# Side-chain swaps at a nanobody interface with an oomycete diphosphatase

The site addressed here mixes two kinds of chemistry. Leucines on a short helix offer a greasy surface, while neighbouring loops and a strand present backbone groups and polar side chains. A binder has to cover the first without burying the second unpaired. The target is a diphosphoinositol-polyphosphate diphosphatase from an oomycete, possibly a single domain of it, and the binder is a nanobody.

Target sequence: MSSYEKTLIPPLNFSMVDAGVYRSGYPNKKNHSFLRQLGLRSILYLCHQPLRADNLLFFQENGIQIFHCPIDGNKEPFIGIDPEAMAGALRHLLDPSNHPILVHCTKGTHRTGCVIGCYRKIQYWSLTSIIDEYCRFAGPRMRLLDQQFIEFFS

Starting nanobody: QVQLQESGGGLVQAGGSLRLSCAASGRTSSLNVIGWFRQAPGKEREFVTAITLGDGATNYADSVKGRFTISRDNAKNTAYLQMNSLKPEDTAVYYCAGFSFRIGGPTRPPVYWGQGTQVTVSS

In silico complex, binder last:
């Protein structure tokens, strides 16, 4: 008698933010078994590009709602994150009826990090703790403009 | 409603080529992604490739990368799948799928399926 142990592979930069709130980079097919076990009700997708067909089908087949809230990255001097776009994304993230929810972009670092940073600010975390969390995921690619956006977000 | 019709399947020897077509009709202005999936007997349906109709961006399953090419003709509302260097493991029913995912659209966007076309690769 034998059984097969299924390997569960999380998406890039996956982490639990809070009970029922997750973050990651862009999922692919090998991640779907892992994501299914999370029991997601929704995803919050932050890129402008349409979701890939394999992910769209996966979300649809599992009854996962898709909140598509594109956020531009901070780029000097002419492109910054629109605070209204951030507020829109946060409304979905803060609504417990959408949990369990996964927030993701391409790598799960910059745009996802800004959304999570603003979420932590609403939770009254110290700025030091918020920036530490952001930098842990962004690593050597941390952006001063992302940190400034989080600091001044209200 | 959107209707999708596949064509171009058939029997081919290993190493050969086939070209599949997926013609969309109906309310096609709502589509922004067309993809191909396949299902071999007794196996789960698997993703093959997709193309974004607006900018032409493509993605491919690892098992077909370098051998298959997806393209589109937006004037005809048709996507094409060029399959080269076919292997027996490519034998499957190939399904076209259409996706209406867009900013501001429904949070549960519909997926439209064709009826499938058989591809058989003999050794």

All structures and all changes in binding come from computation, not from experiment. Numbering runs sequentially along each chain and follows no antibody scheme.

At the start, the nanobody's CDR3 loop reaches from the target's helix around Leu56 to its Gln65–His68 strand. CDR2 meets target Pro50 and Arg52, and the framework touches the helix, with a salt bridge from binder Arg45 to target Glu61. Each step modifies the current lead, the best design so far, and is compared with it.

## CDR2 and CDR3 around the target's helix

Step 1 makes the CDR2 swap N59T, and predicted affinity falls. Binder Asn59 rests against target Arg52, whereas the variant has no reliable pose. The shorter, branched threonine may suit that arginine less well. Asn59 stays.

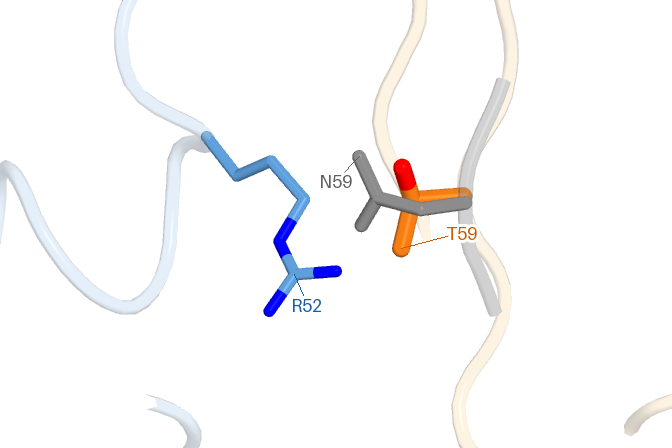
N59T beside target Arg52, with the old side chain in gray, the new one in orange and the target in blue. Each close-up shows one of several predicted models, with close polar atoms joined by dashes; some don't hold up in repeat predictions, and the text doesn't count them.

Step 2, F101Y in CDR3, comes out ahead in the prediction. Binder Phe101 lies among target Tyr45, Pro50, Leu51, Leu56, Ile66 and His68. Tyrosine gives up Tyr45 and Ile66 but keeps the rest and hydrogen-bonds to His68. The pocket appears to reward a ring that can also pair with its polar rim. This design becomes the current lead.

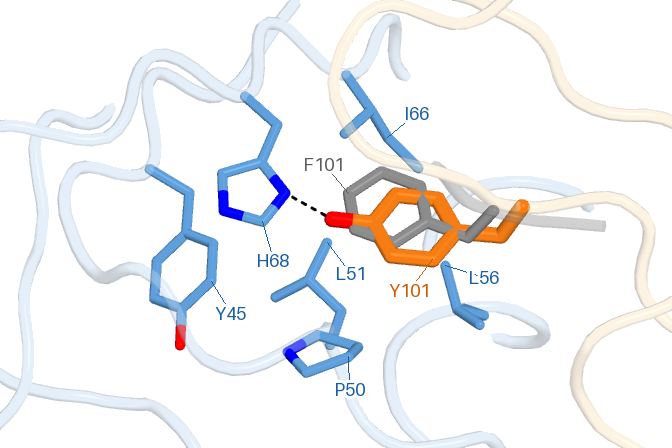
F101Y among target Tyr45, Pro50, Leu51, Leu56, Ile66 and His68.

Step 3, P109I, is predicted to weaken binding. Binder Pro109 leans on target Ile66, and isoleucine adds Leu56. Elsewhere, binder Gly104 and Pro106 gain contacts with the strand, but the Arg45 salt bridge goes, as does packing of Tyr101 on target Pro50 and Thr107 on target Ile66. Removing proline's constraint probably shifts the loop, so Pro109 is kept.

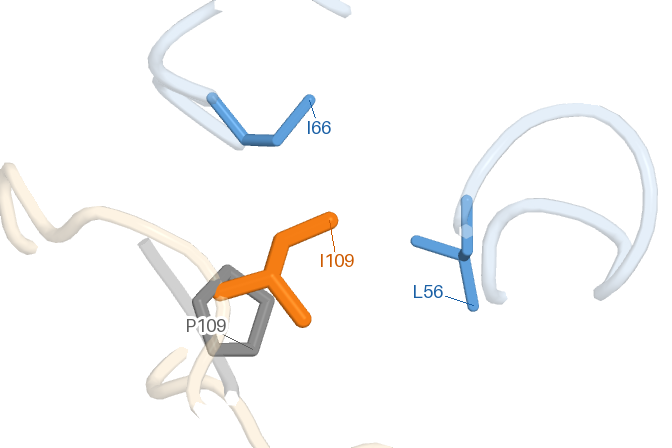
P109I with target Leu56 and Ile66.

In step 4, A50W in CDR2 is far inferior by the score. Binder Ala50 only grazes target Ala53, and with tryptophan the complex cannot be placed with confidence. There is probably no room for so large a ring, and the swap is dropped.

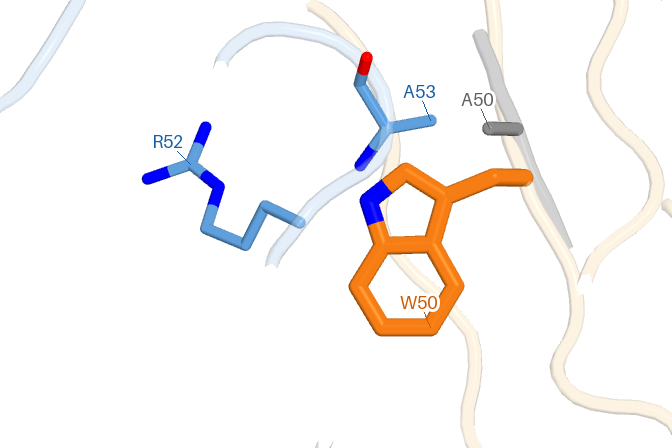
A50W near target Arg52 and Ala53.

With T52N in step 5, predicted affinity rises. In the current lead, binder Thr52 no longer holds a consistent contact, and asparagine merely brushes target Pro50. So faint a touch does not explain the gain. Asn52 is carried forward with Tyr101.

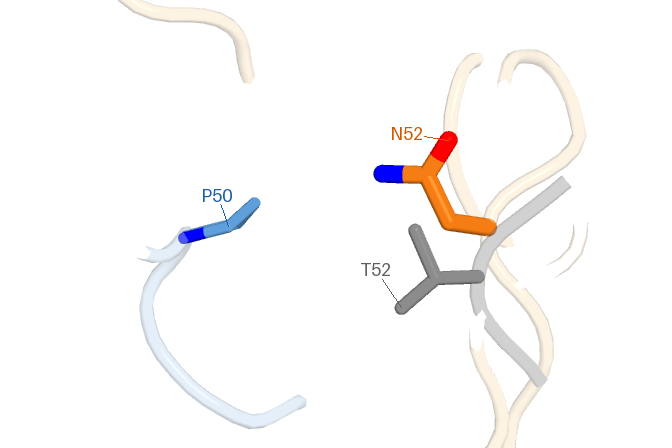
T52N next to target Pro50.

## CDR3 along the target's strand and pocket

Step 6, P106V, comes out behind in the prediction. Binder Pro106 has no lasting contact, while valine reaches target Phe67. Binder Asn52 also settles on target Pro50 and Gly104 bonds to the His68 backbone, but Thr107 slips off target Ile66. Proline may be worth more for shaping the loop than valine is for packing, and it stays.

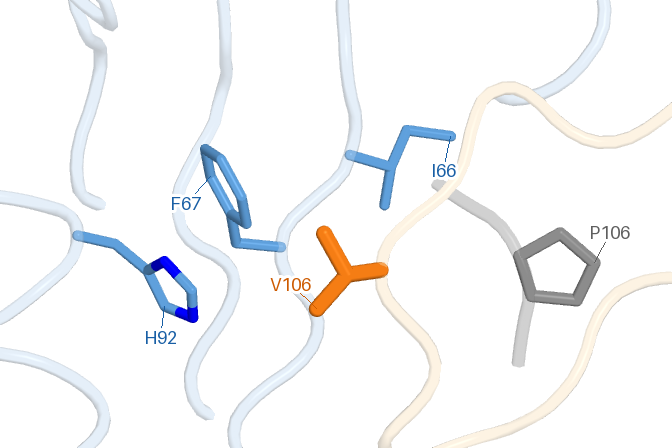
P106V with target Ile66, Phe67 and His92, the old binder overlaid on the new pose.

Step 7 tries the reversal Y101F, and predicted affinity falls. In the current model, binder Tyr101 hydrogen-bonds to target His68 and also to the Leu51 backbone. Phenylalanine regains Ile66 but forms neither bond. Agreement with step 2 points to the hydroxyl as the useful feature, and Tyr101 is retained.

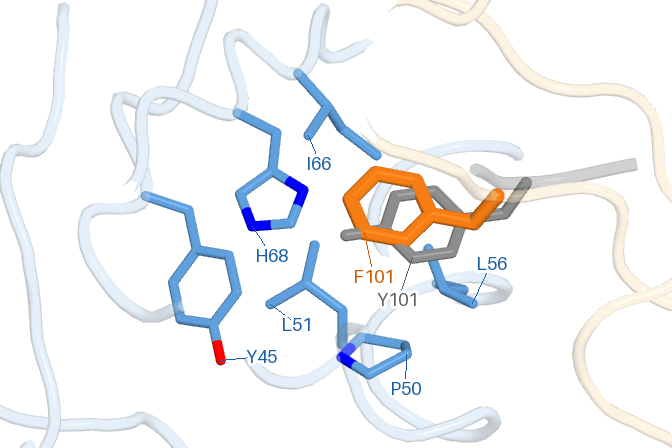
Y101F among target Tyr45, Pro50, Leu51, Leu56, Ile66 and His68.

Step 8, R108E, is predicted to weaken binding sharply. Binder Arg108 lies against target Gln65 and hydrogen-bonds to the Gly63 backbone. Glutamate keeps only the Gln65 contact. A backbone carbonyl needs a donor, which a carboxylate cannot supply, and that mismatch probably contributes. Arg108 remains.

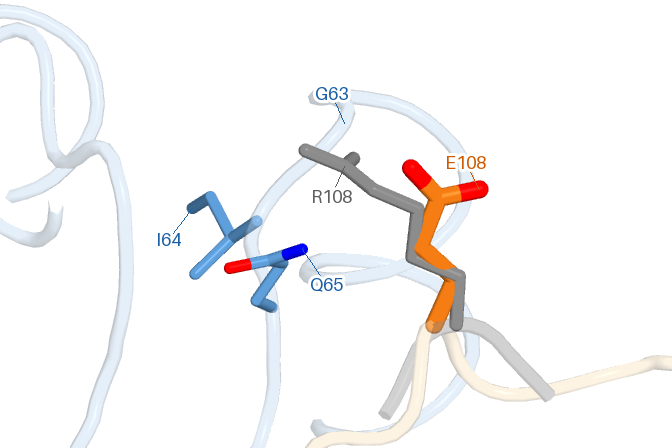
R108E beside target Gly63, Ile64 and Gln65.

Step 9 pairs P106V with T107F and is inferior by the score. Binder Thr107 hydrogen-bonds to target Gln65, pairs backbone to backbone with Ile66, and touches Ile66 and Phe67. Here Phe107 holds none of these, and Tyr101 loses its bond to target His68 and its packing on Leu51. Val106, Asn52 and Gly104 gain the same contacts as in step 6. Because P106V loses on its own, the result cannot be pinned on Phe107. Neither swap is kept.

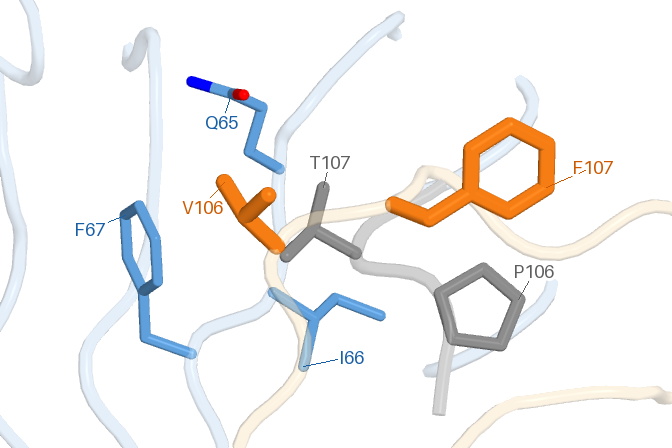
T107F and P106V against target Gln65, Ile66 and Phe67.

In step 10, P109G lowers predicted affinity. Glycine abandons target Ile66 and just skims Gln60. Binder Val33, Asn52 and Gly104 pick up contacts, but Thr107 stops packing on target Ile66 and Phe67. Both a larger and a smaller residue now trail Pro109, suggesting that its rigid ring helps seat the loop. The current lead is unchanged.

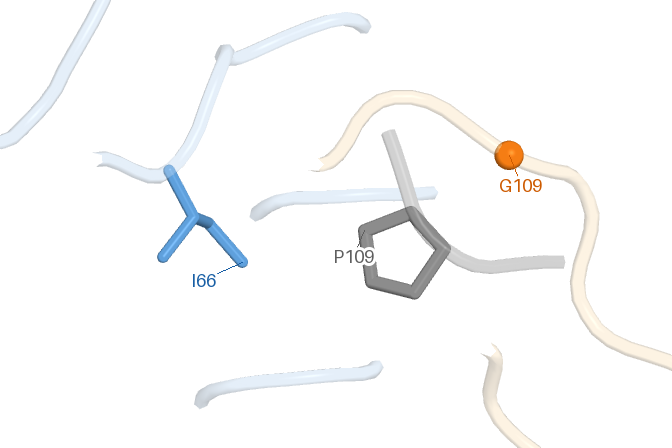
P109G next to target Ile66.

## The CDR2 periphery and the CDR3 contact face

Step 11, G56D in CDR2, leaves predicted affinity about level. Neither glycine nor aspartate at this binder position engages the target consistently, so the added charge apparently has no partner there. Gly56 is kept.

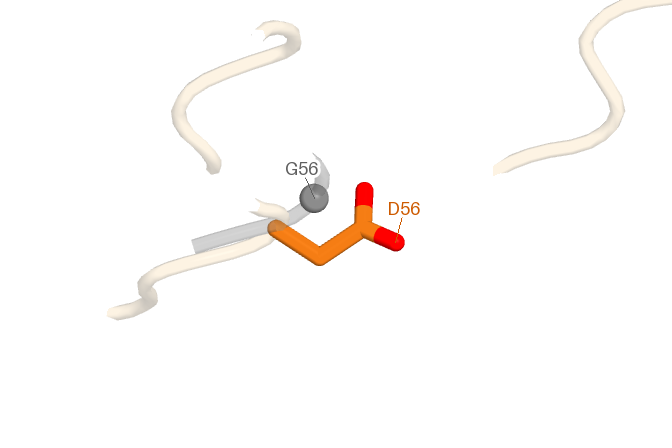
G56D, with no target residue near enough to be drawn.

Step 12 combines P106V and R108Y and comes out far behind in the prediction. No trustworthy pose remains to show what replaces the bond from binder Arg108 to target Gly63. P106V alone costs less, which suggests that losing the arginine adds to the penalty. Both swaps are discarded.

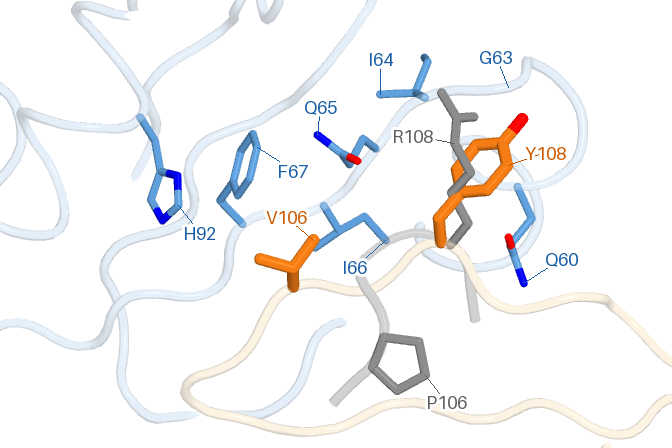
R108Y and P106V near target Gln60, Gly63, Gln65 and Phe67.

With F99Y in step 13, predicted affinity falls steeply. Binder Phe99 sits on target Ala53, Leu56 and Leu57, and the tyrosine variant yields no dependable pose. The same added hydroxyl that helps at position 101 would here meet nonpolar side chains, probably losing its water without finding a partner. Phe99 stays.

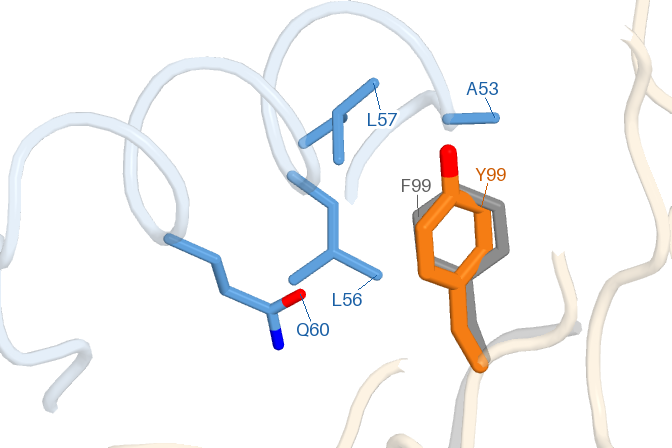
F99Y against target Ala53, Leu56, Leu57 and Gln60.

Step 14, Y101L with V111L, is far inferior by the score. Leucine removes the ring and hydrogen bonds of binder Tyr101, while the other swap enlarges binder Val111 beside target Gln60. The pose becomes too uncertain to read. Losing the tyrosine is a plausible cause, but V111L is not tested separately. Neither is adopted.

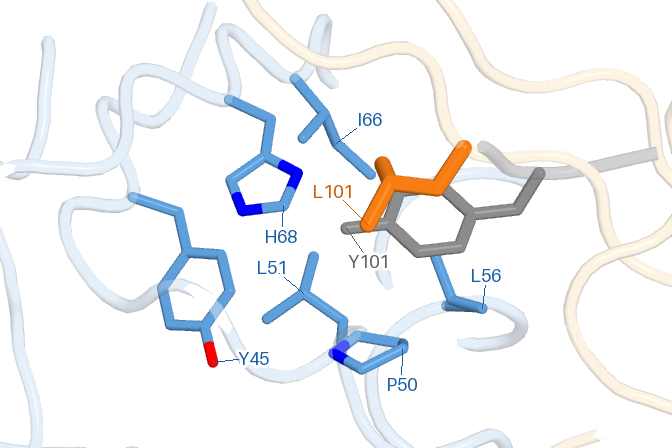
Y101L among target Tyr45, Pro50, Leu51, Leu56, Ile66 and His68.

## CDR1 and CDR3 across helix and strand

Step 15 joins V33I in CDR1 to T107F and is predicted to strengthen binding. Binder Val33 grazes target Ala53, and isoleucine extends that light touch to Leu51 and Leu56. Phe107 gives up threonine's contacts with target Gln65 and Phe67 but, unlike in step 9, keeps the backbone bond and packing with Ile66. Binder Gly104 now pairs with the target's His68 backbone, and Pro106 lies on Gln65 and Phe67. The loop may sit better along the strand, though neither swap can be credited alone. Both enter the current lead.

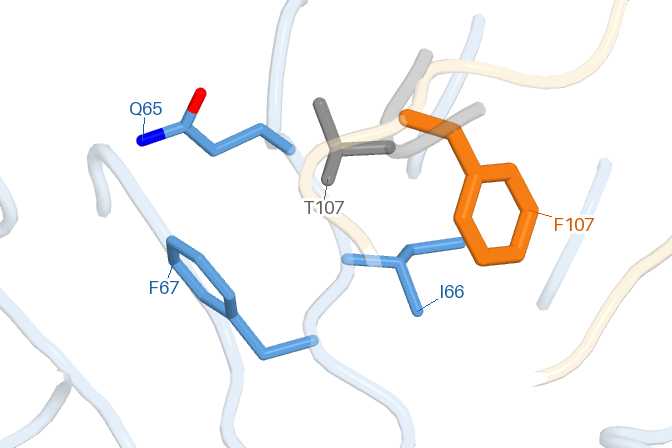
T107F with target Gln65, Ile66 and Phe67.

Step 16 applies P106V to this design, and predicted affinity falls. Valine touches target Gln65 and Phe67 just as proline does, so contacts do not account for the difference. A role in loop shape again seems likely, and Pro106 is retained.

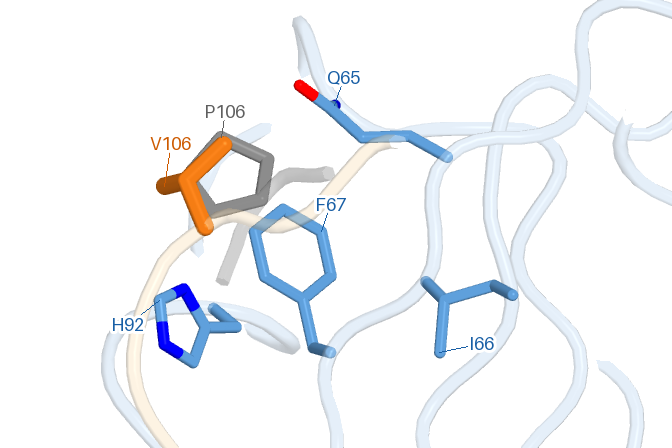
P106V near target Gln65, Ile66, Phe67 and His92.

Step 17 revisits P106V with R108Y and comes out behind in the prediction. This time a pose holds. Binder Tyr108 trades the target's Gly63 backbone bond for one to the Gln60 backbone and lies on Gln60, Gly63 and Ile64. Both swapped positions lose target Gln65, and binder Tyr101 loses its bond to target Leu51. Since P106V is unfavorable alone, the tyrosine's share is unclear. The pair is set aside.

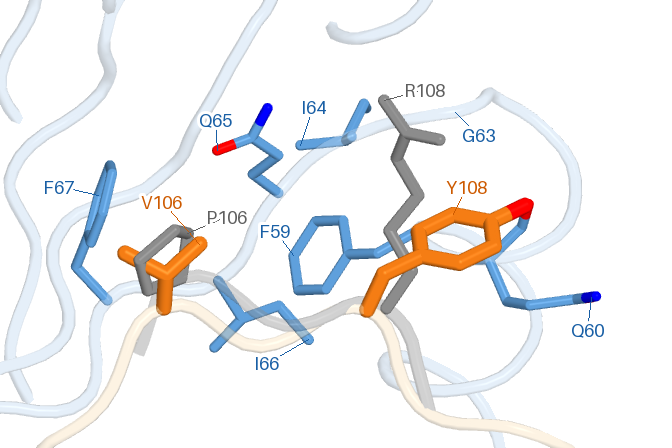
R108Y and P106V with target Gln60, Gly63, Ile64, Gln65 and Phe67.

Step 18, Y101W, is inferior by the score. Tryptophan still touches target Pro50, Leu56 and His68 and hydrogen-bonds to His68, but loses both packing and the backbone bond at Leu51. The larger ring apparently cannot satisfy both sides of the pocket as tyrosine does. Tyr101 stays.

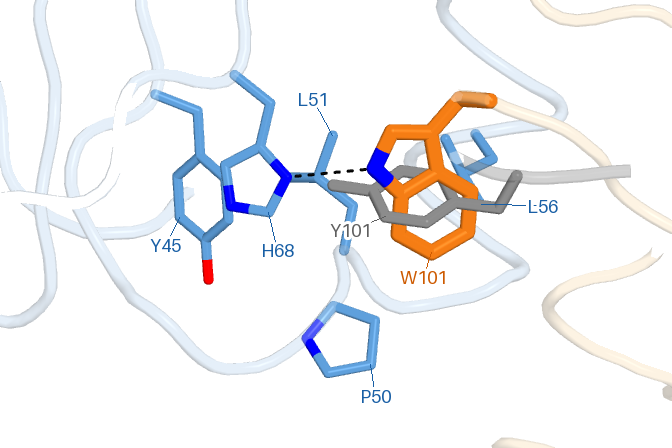
Y101W among target Tyr45, Pro50, Leu51, Leu56 and His68.

## The interface as a whole

The best design is that of step 15, carrying V33I, T52N, F101Y and T107F. It comes out far ahead of the start in the prediction, with moderate confidence in the modelled interface.

Final nanobody: QVQLQESGGGLVQAGGSLRLSCAASGRTSSLNIIGWFRQAPGKEREFVTAINLGDGATNYADSVKGRFTISRDNAKNTAYLQMNSLKPEDTAVYYCAGFSYRIGGPFRPPVYWGQGTQVTVSS

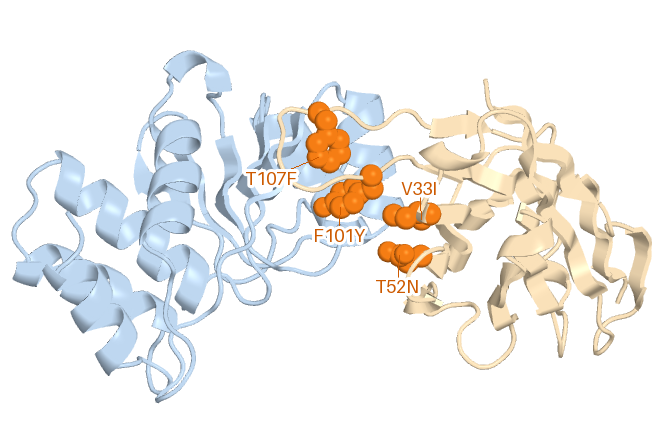
The final complex, with the target in pale blue, the binder in pale orange and side chains that differ from the start as orange spheres.

The predictions favor an interface carried by CDR3. Binder position 99 suits a nonpolar ring over target Ala53, Leu56 and Leu57. Position 101 suits tyrosine, which packs in the pocket while bonding to target Leu51 and His68. Arginine is preferred at 108, donating to the target's Gly63 backbone. Prolines are favored at 106 and 109, flanking the backbone bond from binder Phe107 to target Ile66. Ile33 and Phe107 are supported only as a pair. In CDR2, asparagine is preferred to threonine at 52 and 59. Framework contacts with target Asp54, Leu57 and Glu61 persist but are not tested directly.

The predictions disfavor a bulky ring at binder position 50, a hydroxyl at 99, an acid at 108, and trading either loop proline for extra nonpolar contact or flexibility.